A loop tryptophan is the landmark of this site on a bacterial DUF2442 domain-containing protein. The surface also includes several acidic residues, a methionine near the amino terminus and a short stretch of exposed backbone.

Target sequence: MASMKRPRLKAVEALPRYRLRLTFVDDKVRELDFAPLWQESPGLAPLQLAEVFAEASLIEGEGWAVVWPSADIQIGADTLWLDAQAQNAPDENTRIFAQWRARNHLSLAQAAEALGLTTRTISAFGTGARPVPRYIALACIGWEAEHRREAA

Starting design, a 78-residue minibinder: SKEELREKVRKQKKEFIKIFDEILKEVKTEDEFLALKDILEDFALKDRLFAGDYEKLSKQYSKSIKRLKELRKKIEKR

Computed backbone of the complex, before any changes:
Amino acid sequence: MASMKRPRLKAVEALPRYRLRLTFVDDKVRELDFAPLWQESPGLAPLQLAEVFAEASLIEGEGWAVVWPSADIQIGADTLWLDAQAQNAPDENTRIFAQWRARNHLSLAQAAEALGLTTRTISAFGTGARPVPRYIALACIGWEAEHRREAA
Amino acid sequence: SKEELREKVRKQKKEFIKIFDEILKEVKTEDEFLALKDILEDFALKDRLFAGDYEKLSKQYSKSIKRLKELRKKIEKR
């Protein structure tokens, strides 16, 4: 088994239009657009001021979180990695699947139960080891439609 | 106070990272790896959901740390 490494940040840069450039210790670079996140995470509302958003920096100069000091907000590197992977998904089906998990806060086990799959399969979709087929993307949409009717 | 909760969350985050890394060194099976990954991803999804709410973050960190300790015990027993 290959060793798992937690995503750790080497650098963070606030970009125009509320985007972050995230550089990880393995030199992978990902951009994360916060605009779609405002609705999902109301606590982030203070970041919608450009000068506040520009404060983004590594917590204590270390790579486990990004902080915005004047907003008193911090977000973990693992969280930013997951959100960035969802936005940088290689195709629409994978994007639908990743955003479905993030929007509904579904862990591996919860997503596996929701779709009748194994955690191994959910993990493989998340890492890109297996492409997300169209019927899985449709199942995610269908699951959410049923959940939304129950919540209403 | 909010300052007390913020410091508690900071300490909890460091504790989570420490225990996570200890377990990762001892993982030998794919099932153990997936269990550890499930704990991390559940935590990460809640971290953004509760951003700015240190009371909810502290409760979530307590739950996640408990899950890590339980997994550590299972690995120690094998």
């Amino acid at each position: 088994m290959a060793s798992m490494k937690r995503p750790r940040l080497k650098a963070v840069e606030a970009l125009p239009r509320y985007r972050l450039r995230l550089t990880f210790v393995d030199d992978k670079v990902r951009e994360l657009d916060f605009a779609p996140l405002w609705q999902e995470s109301p606590g982030l509302a203070p970041l919608q001021l450009a000068e506040v958003f520009a404060e983004a920096s590594l917590i204590e100069g270390e790579g486990w979180a990004v902080v915005w000091p004047s907003a008193d907000i911090q977000i973990g590197a693992d969280t930013l990695w997951l959100d960035a992977q969802a936005q940088n998904a290689p195709d629409e089906n994978t994007r639908i699947f990743a955003q479905w998990r993030a929007r509904n806060h579904l862990s591996l086990a919860q997503a596996a139960e929701a779709l009748g799959l194994t955690t191994r399969t959910i993990s493989a979709f998340g890492t890109g080891a297996r492409p997300v087929p169209r019927y899985i993307a449709l199942a995610c949409i269908g699951w959410e439609a049923e959940h939304r009717r129950e919540a209403a | 106070s909010k300052e007390e909760l913020r410091e508690k969350v900071r300490k909890q985050k460091k504790e989570f990272i420490k225990i996570f890394d200890e377990i990762l060194k001892e993982v030998k099976t794919e099932d153990e790896f997936l269990a550890l990954k499930d704990i991390l991803e559940d935590f990460a999804l809640k971290d953004r959901l509760f951003a700015g709410d240190y009371e909810k973050l502290s409760k979530q960190y307590s739950k996640s740390i408990k899950r890590l300790k339980e997994l550590r015990k299972k690995i120690e027993k094998r």

The binder's first helix lies against that tryptophan, Trp64, and the target's Met4 and Arg6. Its second helix makes most of the contacts, running from target Arg120 past Leu108 and Asp78 to Asp83, and its third reaches target Asp72. Each trial makes one or more replacements in the working design, the best binder so far. All structures and outcomes here come from computer prediction, and none was measured in an experiment.

## Trial 1: K37Q and A44D

Together, these second-helix replacements are predicted to leave binding about the same. Gln37 does what the lysine did, resting against target Met4 and Leu108 and hydrogen bonding to Ser123. Asp44 keeps the alanine's contacts with target Asp78 and Thr79, although it brings a like charge near Asp78. Neither is kept.

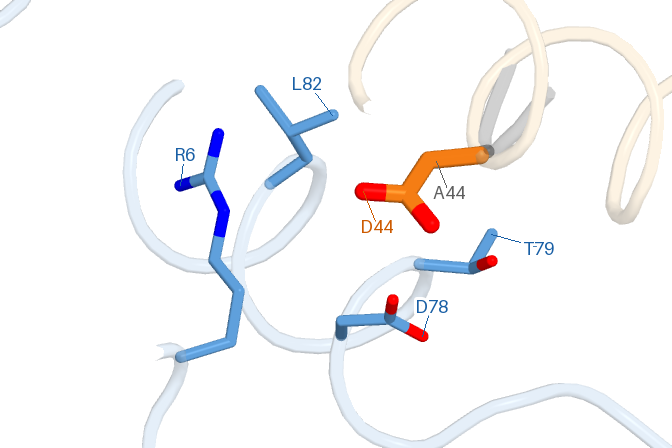
A44D near target Asp78 and Thr79, with the old side chain gray, the new one orange and target residues blue. Throughout, dashed lines are the polar contacts of just the one model drawn; only those that persist from model to model count as bonds in the text.

## Trial 2: K2V

K2V, at the start of the first helix, is computed to be neutral. The lysine forms a salt bridge with target Asp72, which valine only grazes, so that bridge seems to contribute little. Lys2 stays.

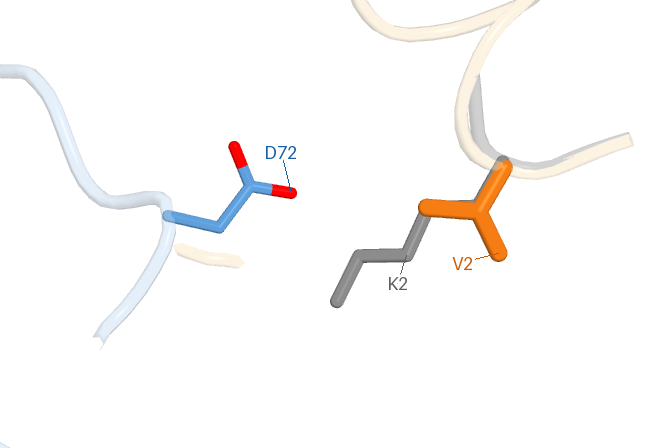
K2V beside target Asp72.

## Trial 3: R48Q

R48Q, late in the second helix, is predicted to impair binding severely. The arginine forms salt bridges with target Glu40 and Asp83, hydrogen bonds to Ser41 and lies against Leu37. Glutamine is shorter and uncharged, so it probably cannot sustain this network, but the variant cannot be placed reliably on the target and its contacts are unknown. It is discarded.

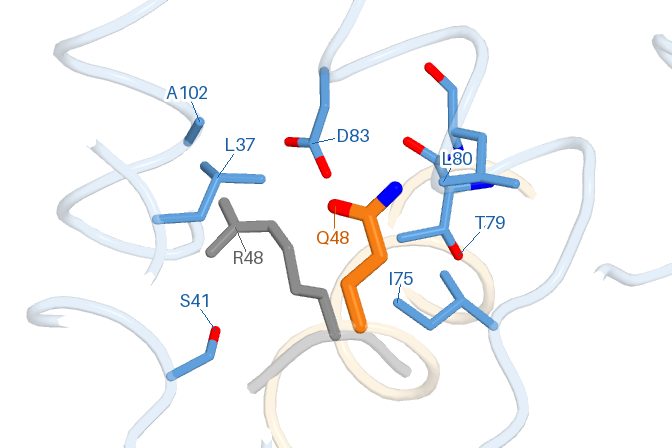
R48Q laid onto the earlier design's pose, among target Leu37, Ser41, Thr79 and Asp83.

## Trial 4: E26L and L40Y

This pair is expected to enhance affinity. In the second helix, Tyr40 keeps the leucine's contacts with target Arg6 and Asp78, reaches Met4 and adds a hydrogen bond to Asp78, while binder Leu36 leaves Met4. Position 26, in the first helix, has no lasting target contact before or after. The tyrosine is thus the likelier cause, though it is not tested alone. Both replacements enter the working design.

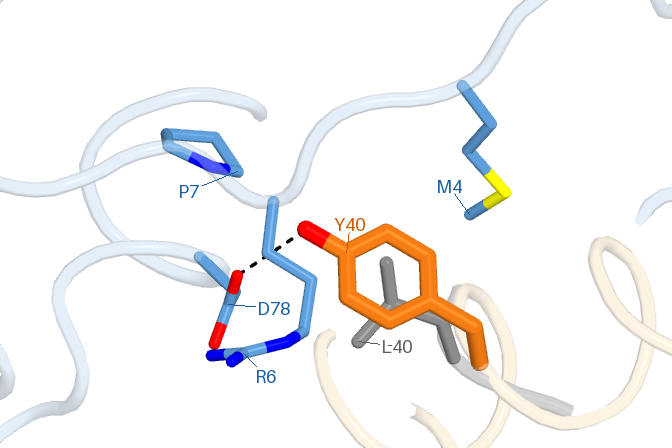
L40Y with target Met4, Arg6, Pro7 and Asp78.

## Trial 5: D42L

D42L, midway along the second helix, is computed to be unfavorable. Both side chains touch target Ser107, so the local contacts do not explain the result. Elsewhere, binder Leu45 trades target Leu106 for Ala102, and binder Arg48 loses a hydrogen bond to the Ala102 backbone, which may reflect a small shift of the helix. Asp42 remains.

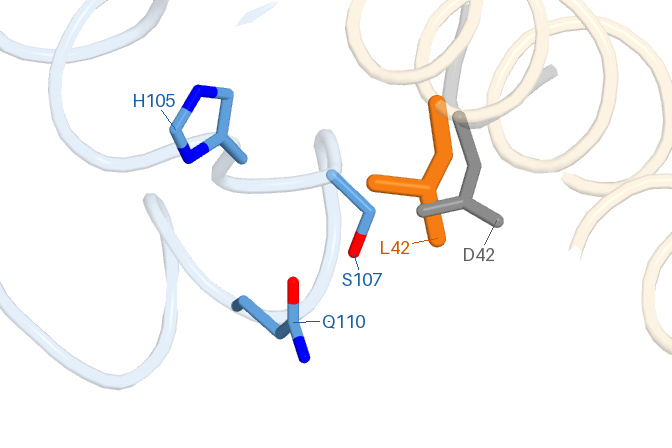
D42L near target His105, Ser107 and Gln110.

## Trial 6: L34Y, E41G and K46L

These three second-helix replacements are expected to reduce affinity sharply. Gly41 has no side chain to continue the glutamate's salt bridge with target Arg101 or its contact with Leu108. Tyr34 still meets target Arg120 but loses Thr119, and position 46 gives up only a glancing touch on His105. Binder Asp38 also loses its hydrogen bonds to the target backbone. The lost polar contacts are a plausible cause, but no single replacement can be blamed, and all are dropped.

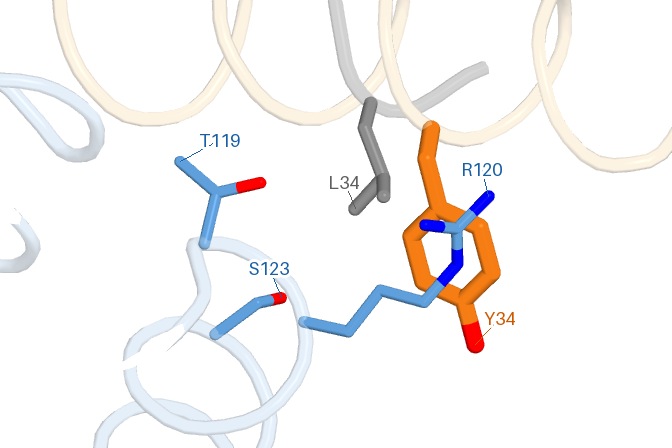
L34Y with target Thr119, Arg120 and Ser123.

## Trial 7: K13L and R48Y

Combining K13L with R48Y is computed to be strongly unfavorable. Leu13, in the first helix, settles against target Trp64, which the lysine only brushed. Tyr48 fits among target Leu37, Leu44, Ile75 and Thr79 and hydrogen bonds to Asp83, but the arginine's salt bridges and its bonds to Ser41 and Ala102 are gone. Read alongside trial 3, this suggests that extra packing cannot stand in for a positive charge at this acidic spot. The working design is unchanged.

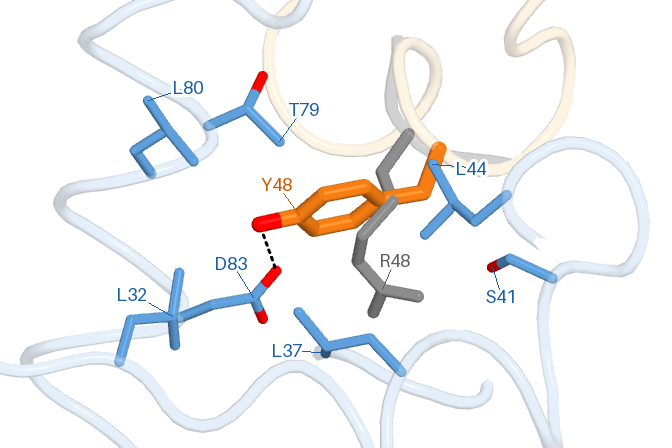
R48Y among target Leu37, Ser41, Leu44, Thr79 and Asp83.

## Trial 8: Y40H

Predicted binding holds steady with Y40H. Histidine gives up the tyrosine's contacts with target Met4 and Arg6 but still touches Asp78 and hydrogen bonds to it. That bond may therefore matter more than the size of the ring. Tyr40 is retained.

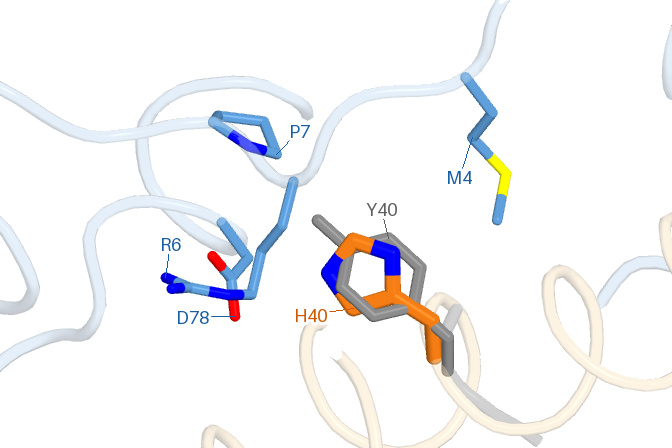
Y40H with target Met4, Arg6 and Asp78.

## Trial 9: L34A and E41D

Shortening these two side chains is predicted to impair binding greatly. Ala34 loses the leucine's hold on target Arg120 and scarcely reaches Thr119, and binder Glu30 no longer rests against Arg120. Asp41 preserves both the salt bridge to target Arg101 and the contact with Leu108. This points toward position 34, although a shorter acid at 41 could also strain the fit. Neither is carried forward.

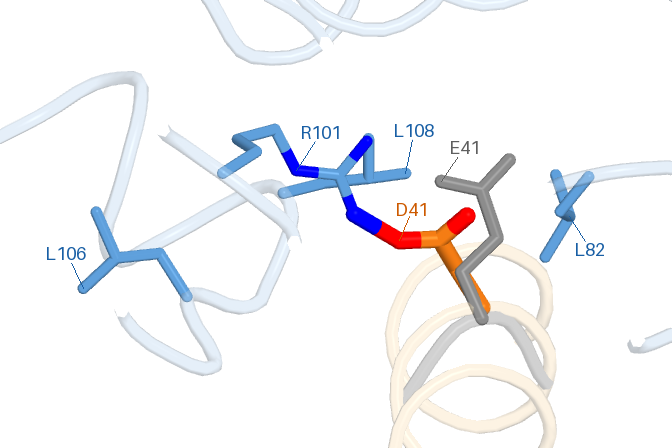
E41D with target Leu82, Arg101, Leu106 and Leu108.

## Trial 10: L34V and D38S

Affinity is expected to fall steeply with L34V and D38S. Asp38, in the second helix, hydrogen bonds to target Ser107 and to the backbone of Leu108 and Ala109. Those two residues begin a helix, where free amide groups suit a carboxylate. Ser38 makes none of these bonds, and Val34 keeps target Arg120 but loses Thr119. Either loss could contribute, and the pair is set aside.

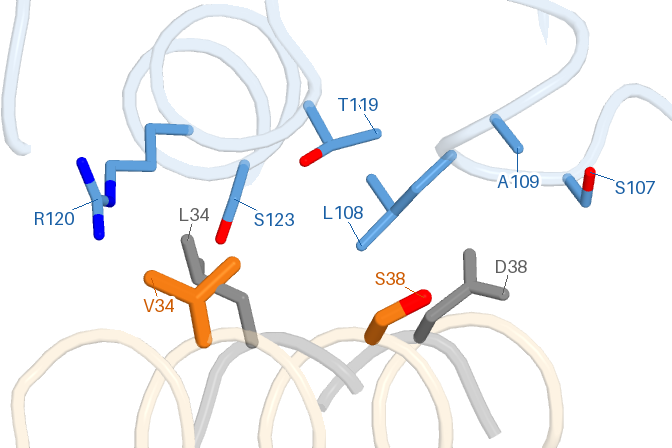
D38S and L34V with target Ser107, Leu108, Ala109, Thr119 and Arg120.

## Trial 11: L24T, K37A and L49Y

This combination is computed to be unfavorable. Ala37 still touches target Met4 but lacks the lysine's contact with Leu108 and hydrogen bond to Ser123. Like the leucines before them, Thr24 in the first helix skims target Met4 and Tyr49 in the second lies against His105. Position 37 is the likeliest source, though binder Arg48 also loses part of its hydrogen bonding. None is kept.

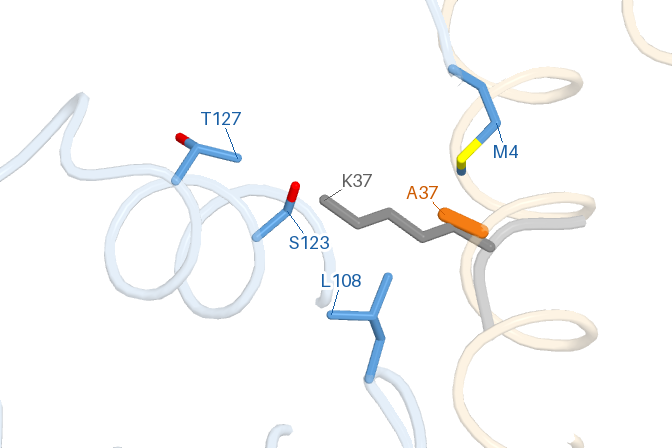
K37A with target Met4, Leu108, Ser123 and Thr127.

## Trial 12: I17F

I17F, in the first helix, is predicted to improve binding. In the working design the isoleucine only just reaches target Arg6 and Trp64, whereas phenylalanine sits against Arg6 and Asp78. The larger ring probably fills spare room, and aromatic faces pair well with arginine. Phe17 joins the working design.

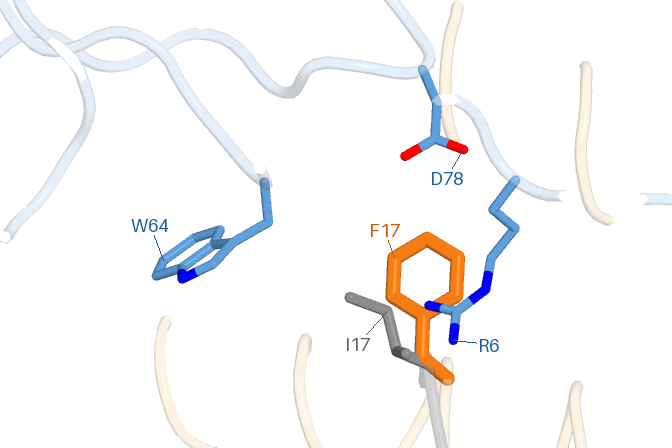
I17F with target Arg6, Trp64 and Asp78.

## Trial 13: F17E, F20H and K37L

These replacements are expected to reduce affinity. Glu17 gains a salt bridge to target Arg8 and a backbone hydrogen bond to Arg6, but puts its charge close to Asp78. His20 keeps the phenylalanine's contacts with target Met4 and Arg6 and adds a hydrogen bond to the latter. Binder Leu37 retains target Leu108 while losing Met4 and Ser123. Charge repulsion and the losses at 37 may outweigh the new bonds. The set is rejected.

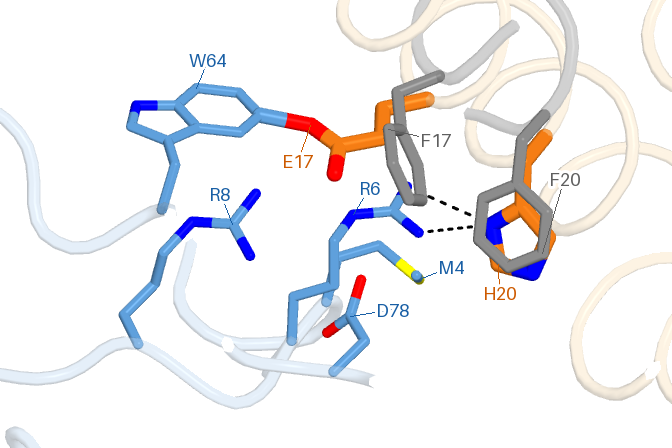
F17E and F20H with target Met4, Arg6, Arg8, Trp64 and Asp78.

## Trial 14: K37N and L45Q

K37N with L45Q is predicted to impair binding. Asn37 touches target Met4 but misses Leu108 and Ser123, both of which the longer glutamine reached in trial 1. Gln45, further along the second helix, keeps target His105 but loses Leu106. Too little reach at 37, added polarity at 45 or both could be responsible. Neither is adopted.

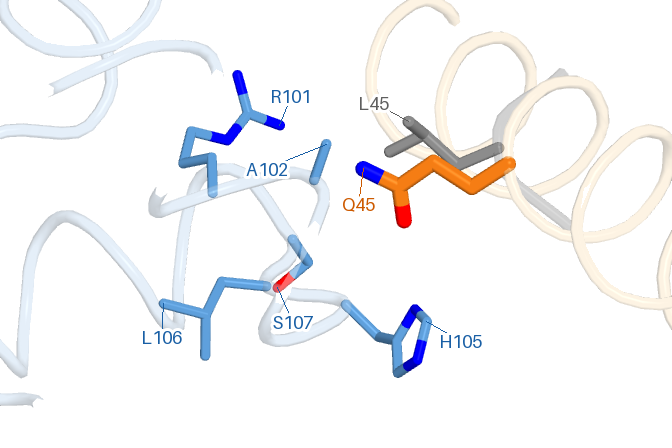
L45Q near target Arg101, Ala102, His105 and Leu106.

## Trial 15: K13F, L45F and L49Q

This combination is computed to be favorable. Phe13 lies against target Trp64 and Gly76, which the lysine hardly reached. Phe45 keeps the leucine's contacts with target His105 and Leu106 and extends to Leu82, Arg101 and Ala102. Gln49 touches His105 much as the leucine did. The two rings plausibly help by covering more surface, though their separate shares are unknown. All three pass into the working design.

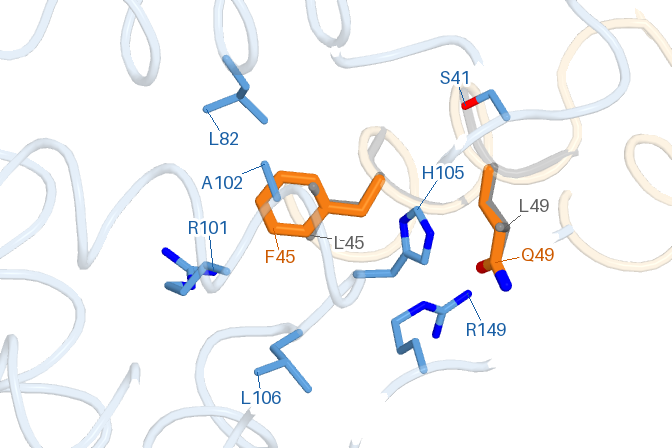
L45F and L49Q with target Leu82, Arg101, Ala102, His105 and Leu106.

## Trial 16: Y40F and Y54I

Replacing these two tyrosines is expected to reduce affinity. Phe40 stays against target Met4 and Asp78 and adds Leu82, but has no hydroxyl to bond with Asp78. In the third helix, Ile54 loses the tyrosine's hydrogen bonds to target Asp72 and its packing against Asp72 and Gln74. Lost hydrogen bonds probably matter, but the two sites cannot be separated. Both tyrosines stay.

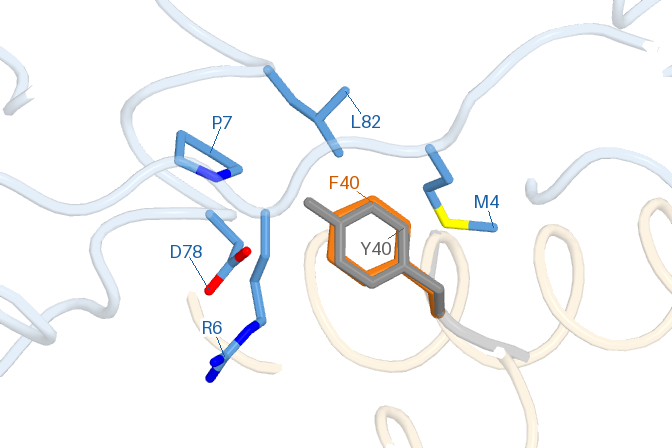
Y40F with target Met4, Arg6, Asp78 and Leu82.

## Trial 17: F33Y

F33Y, early in the second helix, makes no appreciable difference to predicted binding. The ring remains on target Met4 and exchanges Ala2 for Met1, while the added hydroxyl forms no hydrogen bond to the target. Phe33 is retained.

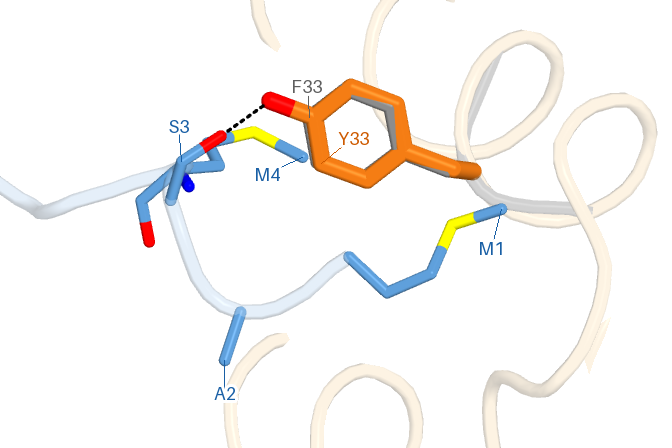
F33Y with target Met1, Ala2, Ser3 and Met4.

## What this target wants

The best design overall comes from trial 15 and is predicted to bind far better than the start. It carries K13F, I17F, E26L, L40Y, L45F and L49Q.

Final sequence: SKEELREKVRKQFKEFFKIFDEILKLVKTEDEFLALKDIYEDFAFKDRQFAGDYEKLSKQYSKSIKRLKELRKKIEKR

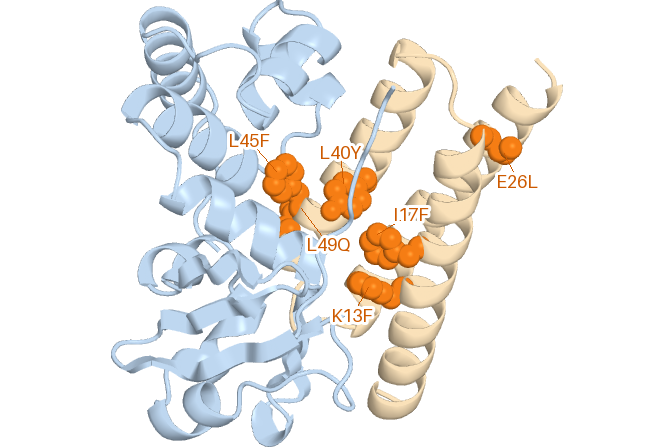
The final complex, with the target pale blue, the binder pale orange and side chains that differ from the start as orange spheres.

The predictions favor a second helix anchored by well-matched polar groups. The clearest case is binder Arg48, facing target Glu40 and Asp83. Position 40 appears to want a ring that can hydrogen bond to target Asp78, either tyrosine or histidine, and aspartate is preferred to leucine at 42. Evidence from combined replacements also supports Asp38 against the target backbone, Glu41 against target Arg101, lysine or glutamine at 37 to reach target Ser123, and Tyr54 in the third helix against target Asp72.

Around these anchors, the predictions favor large nonpolar side chains. Phe17 against target Arg6 is supported on its own. Phe13 on target Trp64, Phe45 between target Leu82 and His105, and Leu34 across target Thr119 and Arg120 are inferred from grouped changes.

The computed outcomes argue against removing the charge at 48, shortening the side chains at 34, 38 and 41, or giving up the hydrogen bonds at 37, 40 and 54. An acid at 17, close to target Asp78, is also suspect. Added bulk fares best where it extends packing and leaves the polar anchors in place.